The target is the RelE toxin of a RelE/RelB toxin-antitoxin system from Bacillota.

Target sequence: MLSRTFIEVPLFTKRWKEIGLTDEELTALQLLLLKDPQSGPVMEGTGGIRKVRFPLENKGKSGSVRVCYTDFEEYEVIYLITAFTKDEQDNLTQNEKQMLKKLVKSLKDEAAKNRRDKS

Starting minibinder: LVVTTIEIDEDDNVKIIKEVITDLSEPERIVMYALSLIGVYVLNPDFKGKTPEQLAKMYFGDEAEKVVKRMYEILA

A model of the two together, with the target as the first chain:
């Protein structure tokens, strides 16, 4: 039995629709990540943010969508952070990586507190 | 907050439970929102002309001040 809970942040949900993707593509992405949560390599320096390239099969779309997510395997939870196409900037400065690393660490700390049954 | 739980059982049956929840602890939710705000802000140049406060208000409504405050605390 495989199981994951996918948490969509409102910004991810909006970006998904702005790119023109549907619930069908979202389900396909979630199944891909459920079967292989490490499909996206960790972005170096971010403390655990992964980026997976999701191929687009719809006519009129070319290339792929990149999805940034975290996988907290011990809690079976994936946070869907954002999505973007290759036409958008995807290079991170060292400062931007450090900002994301601090936020990922804080998110994991909060998730751990909730699962240890206290603050 | 949209949460989808997907399970695959031994018979390869897929179970999808999609729900809107409000019972994620506020500290975890606010940090998750801060993380996503920075992710979009950093990765999309069109949003770099806006302040983090402006973006947070667009997406998080009444919680925007909490999200931005927490973000700056973490980044300090």
């Amino acid at each position: 039995m495989l199981s994951r809970t996918f948490i969509e942040v409102p910004l991810f949900t909006k970006r998904w629709k702005e790119i023109g993707l549907t619930d069908e593509e979202l389900t396909a992405l979630q199944l891909l990540l459920l079967k292989d949560p490490q499909s996206g390599p960790v972005m170096e320096g971010t403390g655990g943010i992964r980026k997976v390239r999701f191929p687009l099969e719809n006519k009129g779309k070319s290339g792929s969508v990149r999805v940034c997510y975290t996988d907290f395997e011990e809690y079976e939870v994936i946070y869907l952070i954002t999505a973007f196409t290759k036409d958008e900037q995807d290079n991170l400065t060292q400062n931007e990586k450090q900002m994301l690393k601090k936020l990922v660490k804080s998110l994991k700390d909060e998730a751990a507190k909730n699962r240890r049954d206290k603050s | 907050l949209v949460v989808t739980t997907i399970e695959i059982d031994e018979d390869d049956n897929v179970k999808i439970i999609k729900e809107v929840i409000t019972d994620l602890s506020e500290p975890e939710r606010i940090v998750m929102y801060a993380l996503s705000l920075i992710g979009v802000y950093v990765l999309n140049p069109d949003f770099k002309g806006k302040t983090p406060e402006q973006l947070a208000k667009m997406y998080f409504g009444d919680e925007a001040e909490k999200v931005v405050k927490r973000m700056y605390e973490i980044l300090a």

All structures and binding outcomes here are computed predictions, and none has been checked by experiment.

## Variant 1: D11->K + F47->M

Relative to the starting design, our first baseline, D11->K + F47->M seems to leave predicted complex formation unaffected. Neither loop position holds a steady contact with the target before or after, which may explain why even a charge reversal goes unnoticed. The baseline stays.

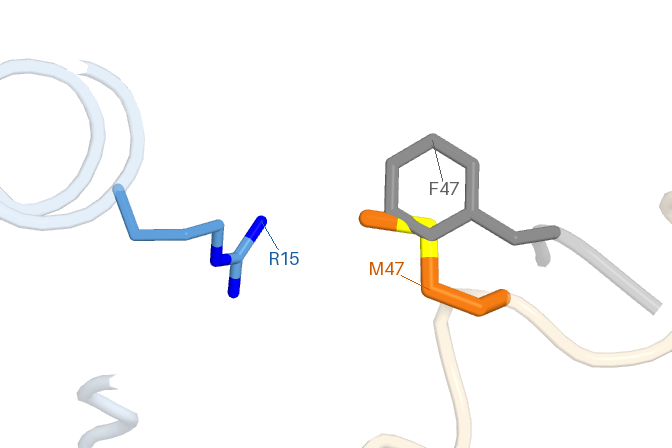
F47->M near target R15, with the old side chain in gray, the new one in orange and the target residue in blue. Only one of the repeated predictions is pictured each time, with dashes for its possible hydrogen bonds; the text follows the consensus of the predictions, so the two can differ.

## Variant 2: P27->E

P27->E is predicted to leave the binder holding the target far more tightly. The proline, in helix 1, only grazes target E110, and the glutamate has no steady partner, so direct contacts don't explain the gain.

Proline restricts the backbone, and replacing it may let the helix settle differently. Binder M32 gains target P10 and E110, and binder L35 gains target S106, while binder S25 and E28 lose hydrogen bonds to target N114 and Y79, respectively. This becomes the baseline.

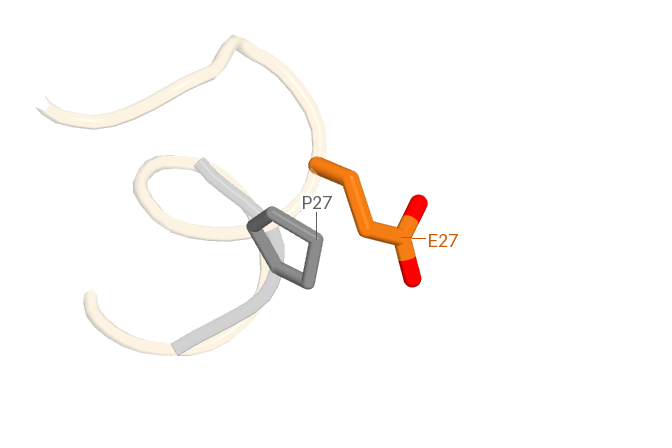
P27->E, with the old binder laid onto the new pose and no target residue close enough to draw.

## Variant 3: F47->M

On its own, F47->M is neutral for predicted affinity. In the new baseline, this loop phenylalanine rests against target R15, and methionine does the same. Either can plausibly cover the hydrocarbon part of an arginine. F47 stays.

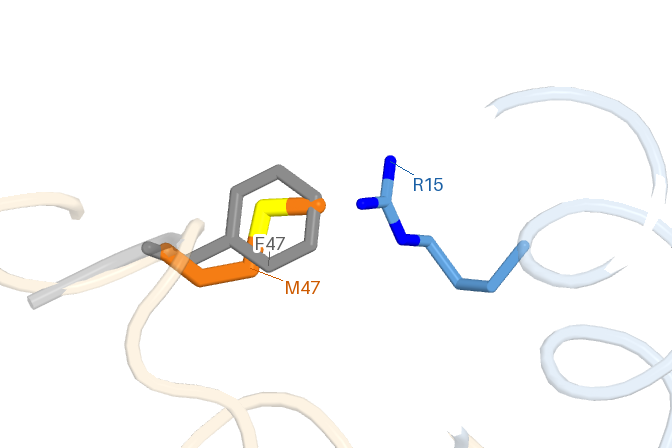
F47->M beside target R15.

## Variant 4: I6->L + L43->I

After I6->L + L43->I, predicted affinity is reduced. In strand 1, leucine keeps the isoleucine's contacts and adds target L31. In helix 1, position 43 keeps target C68 and L100 but trades M43 and I49 for T82 and F84. Both edits only move a side-chain branch, so shape seems to matter, though neither can be blamed alone. Both are dropped.

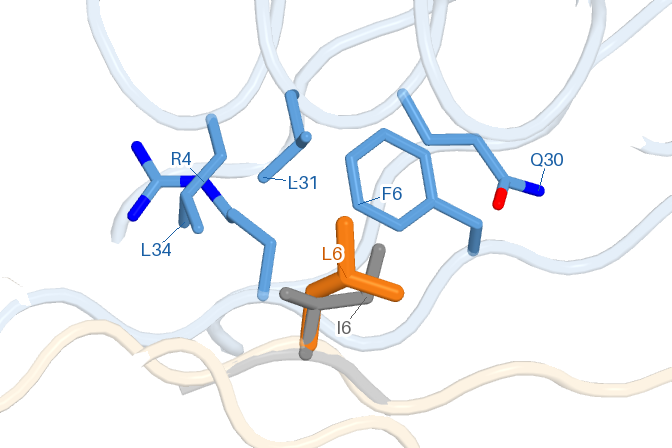
I6->L among target R4, F6, Q30, L31 and L34.

## Variant 5: T5->N

With T5->N, binding is expected to fall far below the baseline. Both side chains hydrogen-bond to the target's own T5, so the contacts don't explain the drop. Binder strand 1 pairs with a target strand, and asparagine may support that extended shape less well than beta-branched threonine. The threonine stays.

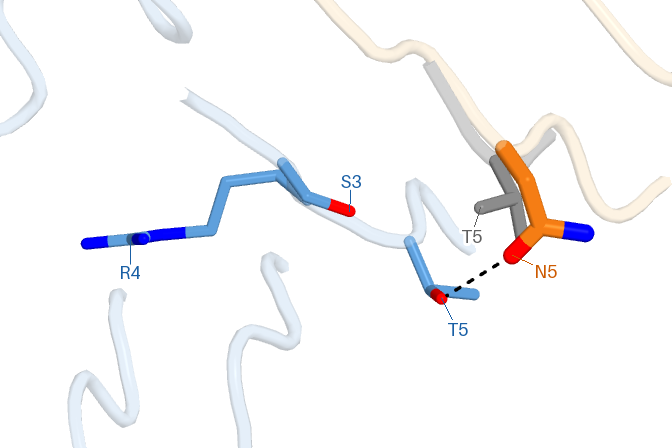
Binder T5->N opposite target S3, R4 and T5.

## Variant 6: V2->M + V31->K

For modelled binding, V2->M + V31->K is beneficial. In strand 1, methionine preserves the valine's backbone hydrogen bond and packing with target E8. In helix 1, lysine turns a glancing contact with target E110 into a salt bridge. Binder I6 also gains target L31, while binder M32 and L35 lose target E110 and L107, respectively.

Charge pairing is a tempting explanation, but the edits arrive together and neither can claim the gain. Both enter the baseline.

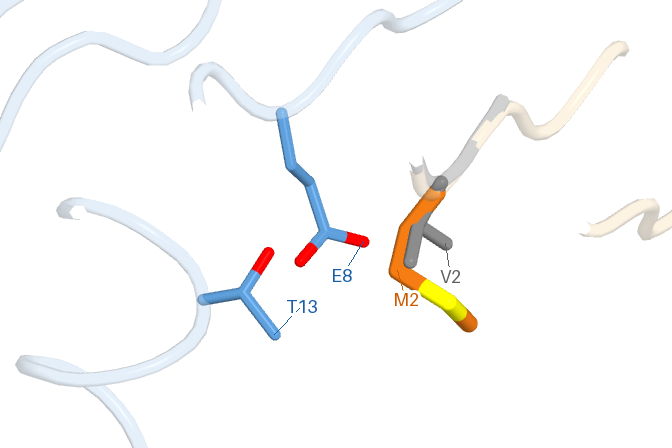
V2->M near target E8 and T13.

## Variant 7: I6->W

Compared with the baseline, I6->W appears to disfavor complex formation in the prediction. Tryptophan keeps the strand's backbone bond to target R4, reaches T27 and adds hydrogen bonds to target S3 and Q30. However, binder I8 loses target K35. The large ring may fit awkwardly between the target's strand and helix despite its extra contacts. I6 stays.

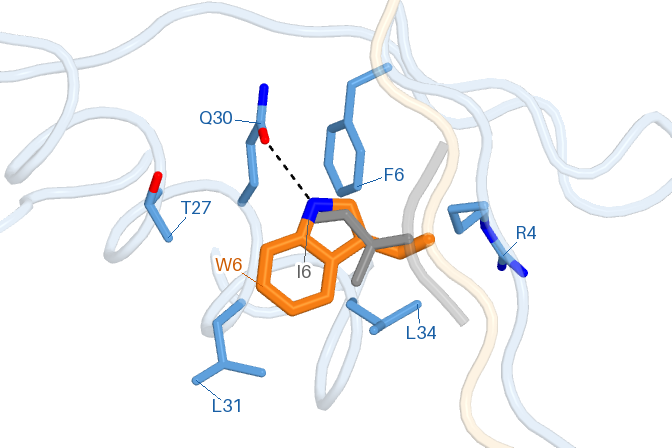
I6->W among target R4, F6, T27, Q30, L31 and L34.

## Variant 8: S36->F

S36->F is predicted to make binding much looser. The small helix 1 serine nestles against target V9, P10 and L11 and hydrogen-bonds to the L11 backbone. Phenylalanine loses that bond and instead meets target E8, V9, Y79, L80 and I81. Binder V3 also loses target I7, suggesting that the bulk disturbs the wider fit. The edit is dropped.

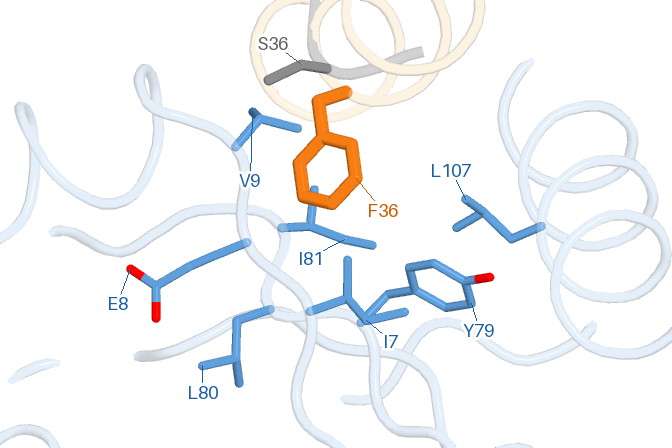
S36->F with target I7, E8, V9, Y79, L80, I81 and L107.

## Variant 9: S36->M

The S36->M edit sharply reduces computed affinity. Methionine touches target V9, Y79, I81 and L107, but it too gives up the bond to the target's L11 backbone. Since a flexible chain also fares badly, this spot probably needs serine's small size, its hydroxyl or both. S36 stays.

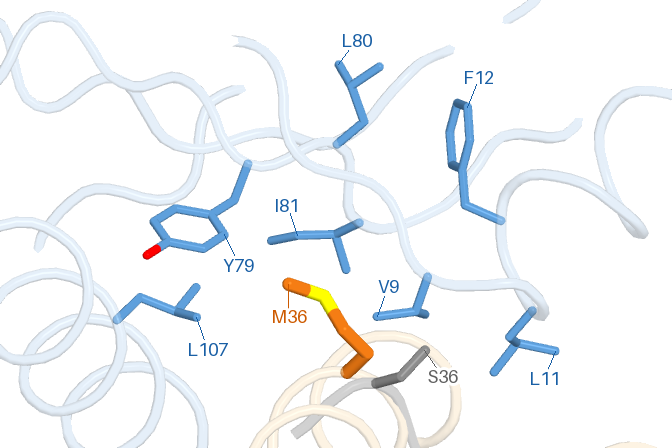
S36->M with target V9, L11, F12, Y79, L80, I81 and L107.

## Variant 10: L1->I + L75->F

Predicted affinity after L1->I + L75->F is lower. At the start of strand 1, leucine lies against target I7 and P10, whereas isoleucine only skims I7 and E8. In helix 3, phenylalanine keeps target M99 and K102 and adds L103, but the backbone hydrogen bond to K102 disappears. Either loss could be responsible, and neither edit is kept.

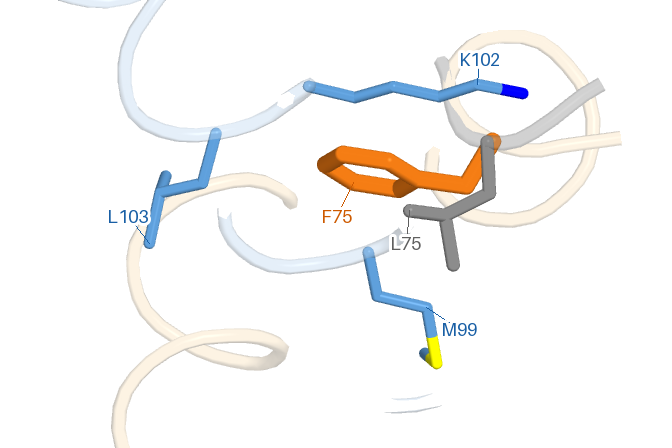
L75->F beside target M99, K102 and L103.

## Variant 11: A76->Q

With A76->Q, binding is expected to stay level. The binder's last residue hydrogen-bonds to target K102 through its backbone, which glutamine offers just as alanine does. The baseline is unchanged.

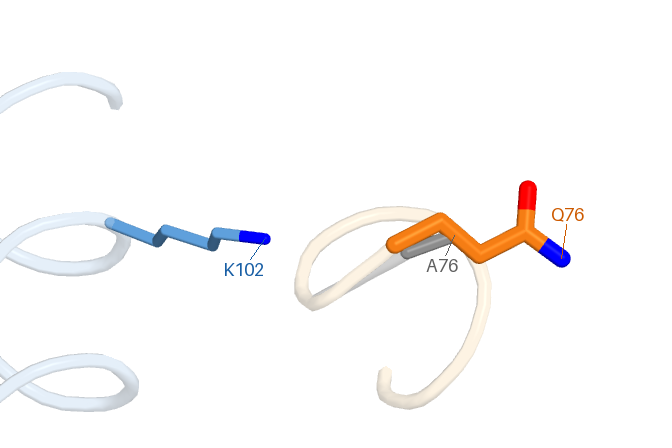
A76->Q next to target K102.

## Variant 12: M71->Y

For predicted binding, M71->Y is neutral. This helix 3 position only brushes target M99 with either side chain, so the aromatic ring apparently finds little to grip. M71 stays.

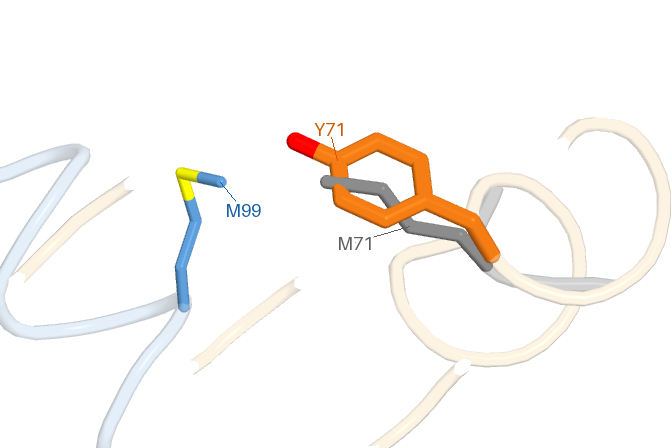
M71->Y near target M99.

## Variant 13: K31->S

Against the baseline, K31->S seems to make no difference to modelled complex formation. Serine loses the salt bridge to target E110 and finds no steady replacement. The bridge therefore looks dispensable, and variant 6 may owe its gain to binder M2 or to removing V31. The baseline keeps K31.

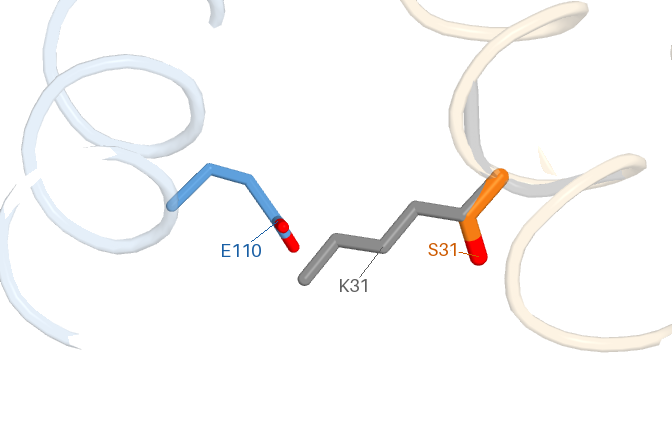
K31->S facing target E110.

## Variant 14: M32->L + V40->L

M32->L + V40->L is predicted to leave binding about as tight as before. In helix 1, position 32 still meets target P10, while position 40 keeps target L11 and adds R15. These swaps preserve hydrophobic character, which may be enough here. Neither is carried forward.

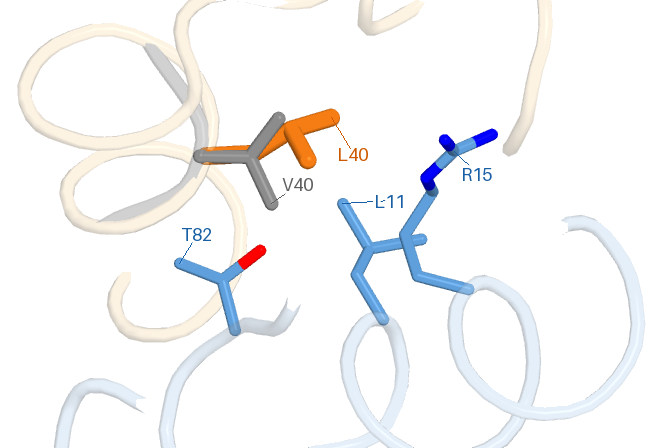
V40->L with target L11, R15 and T82.

## Variant 15: D46->V

The D46->V edit has little effect on computed affinity. The loop aspartate forms a salt bridge with target R15, which valine hardly reaches, and binder P45 also loses target K86. Water competes for charged groups, so the bridge may bring little net benefit. D46 stays.

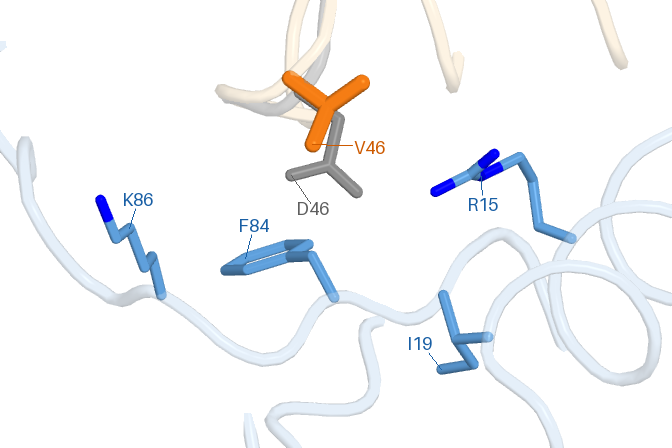
D46->V near target R15, I19, F84 and K86.

## Variant 16: T5->Y + N44->Y

After T5->Y + N44->Y, modelled affinity is reduced. The strand tyrosine loses the hydrogen bond to target T5 and leans on S3 instead. The loop tyrosine keeps target F84 but exchanges hydrogen bonds to T82 and the A83 backbone for bonding to R15. Both edits replace compact polar groups with bulky rings, and either may be costly. Both are dropped.

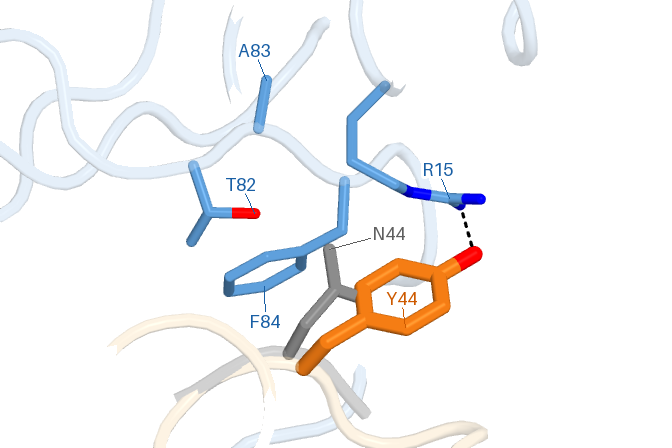
N44->Y among target R15, T82, A83 and F84.

## Variant 17: M32->F

With M32->F, binding is expected to match the baseline. The ring keeps target P10 and adds E110, while binder L1 loses target I7. Together with the earlier leucine, this suggests that position 32 accepts several hydrophobic shapes. M32 stays.

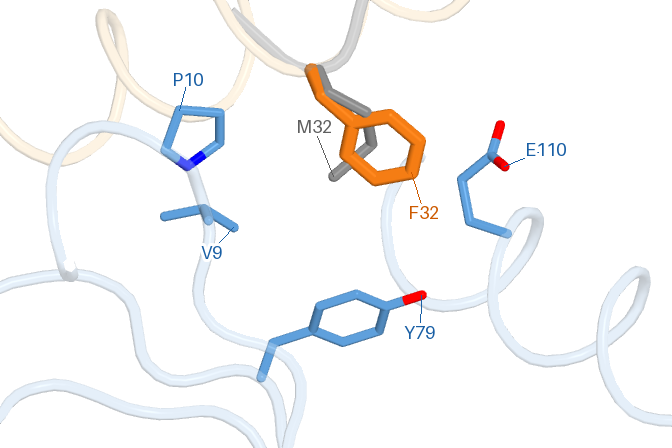
M32->F near target V9, P10, Y79 and E110.

## Variant 18: E10->D + L75->M

For computed binding, E10->D + L75->M is neutral. The shorter loop aspartate turns a faint contact with target M1 into a hydrogen bond to its backbone. Methionine 75 stops nestling against target K102 but keeps the backbone bond to it, unlike the earlier phenylalanine, and still touches target M99. Small gains and losses may cancel, and the baseline stays.

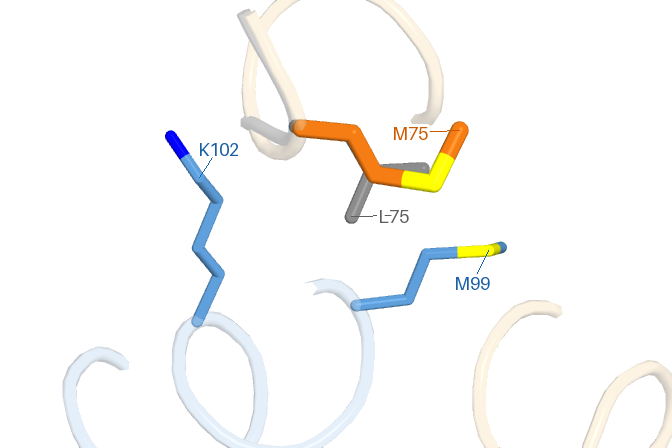
L75->M beside target M99 and K102.

## Variant 19: E7->Y + P45->D

Relative to the baseline, E7->Y + P45->D is predicted to disfavor complex formation. In strand 1, tyrosine settles against target S3, which glutamate only grazes. In the loop, proline fits against target F84, K86 and E88, whereas aspartate makes only marginal contacts. Losing that rigid ring and placing an acid near target E88 could hurt, but the edits are not tested separately. Neither is kept.

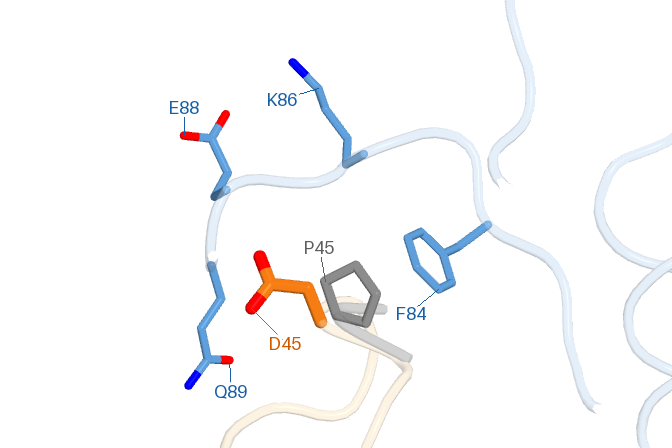
P45->D near target F84, K86, E88 and Q89.

## What RelE wants from a binder

The best design is variant 6, which carries V2->M + P27->E + V31->K and is predicted to bind far better than the start.

Final sequence: LMVTTIEIDEDDNVKIIKEVITDLSEEERIKMYALSLIGVYVLNPDFKGKTPEQLAKMYFGDEAEKVVKRMYEILA

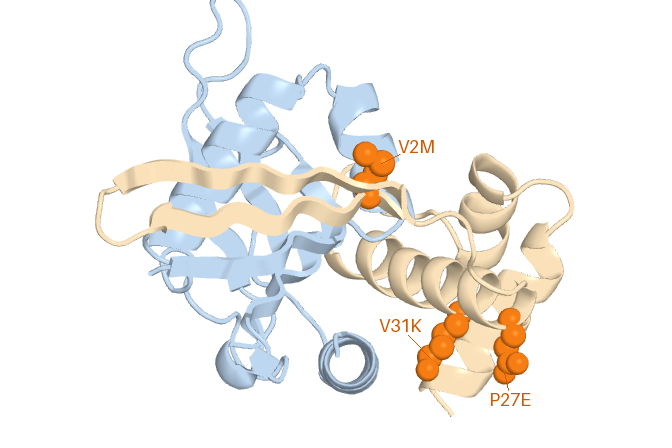
The final complex, with the target in pale blue, the binder in pale orange and side chains that differ from the start as orange spheres.

The predictions favor a binder strand whose positions 2, 4, 6 and 8 pair with the backbone of target E8, F6, R4 and L2. They prefer threonine at binder position 5, and isoleucine over tryptophan at 6.

In helix 1, they strongly favor glutamate over proline at 27 and a small serine at 36, bonded to the target's L11 backbone. Hydrophobic binder residues at 32, 35, 38, 40, 42 and 43 cover target residues including P10, L11, L100 and L103. Binder L1, L43, N44, P45 and L75 look worth keeping for their fit or hydrogen bonds, although that evidence comes from paired edits.

The salt bridges from binder positions 31 and 46 each appear optional, and extra contacts alone do not ensure better predicted binding. The clearest things to avoid are asparagine at 5 and a large hydrophobic side chain at 36.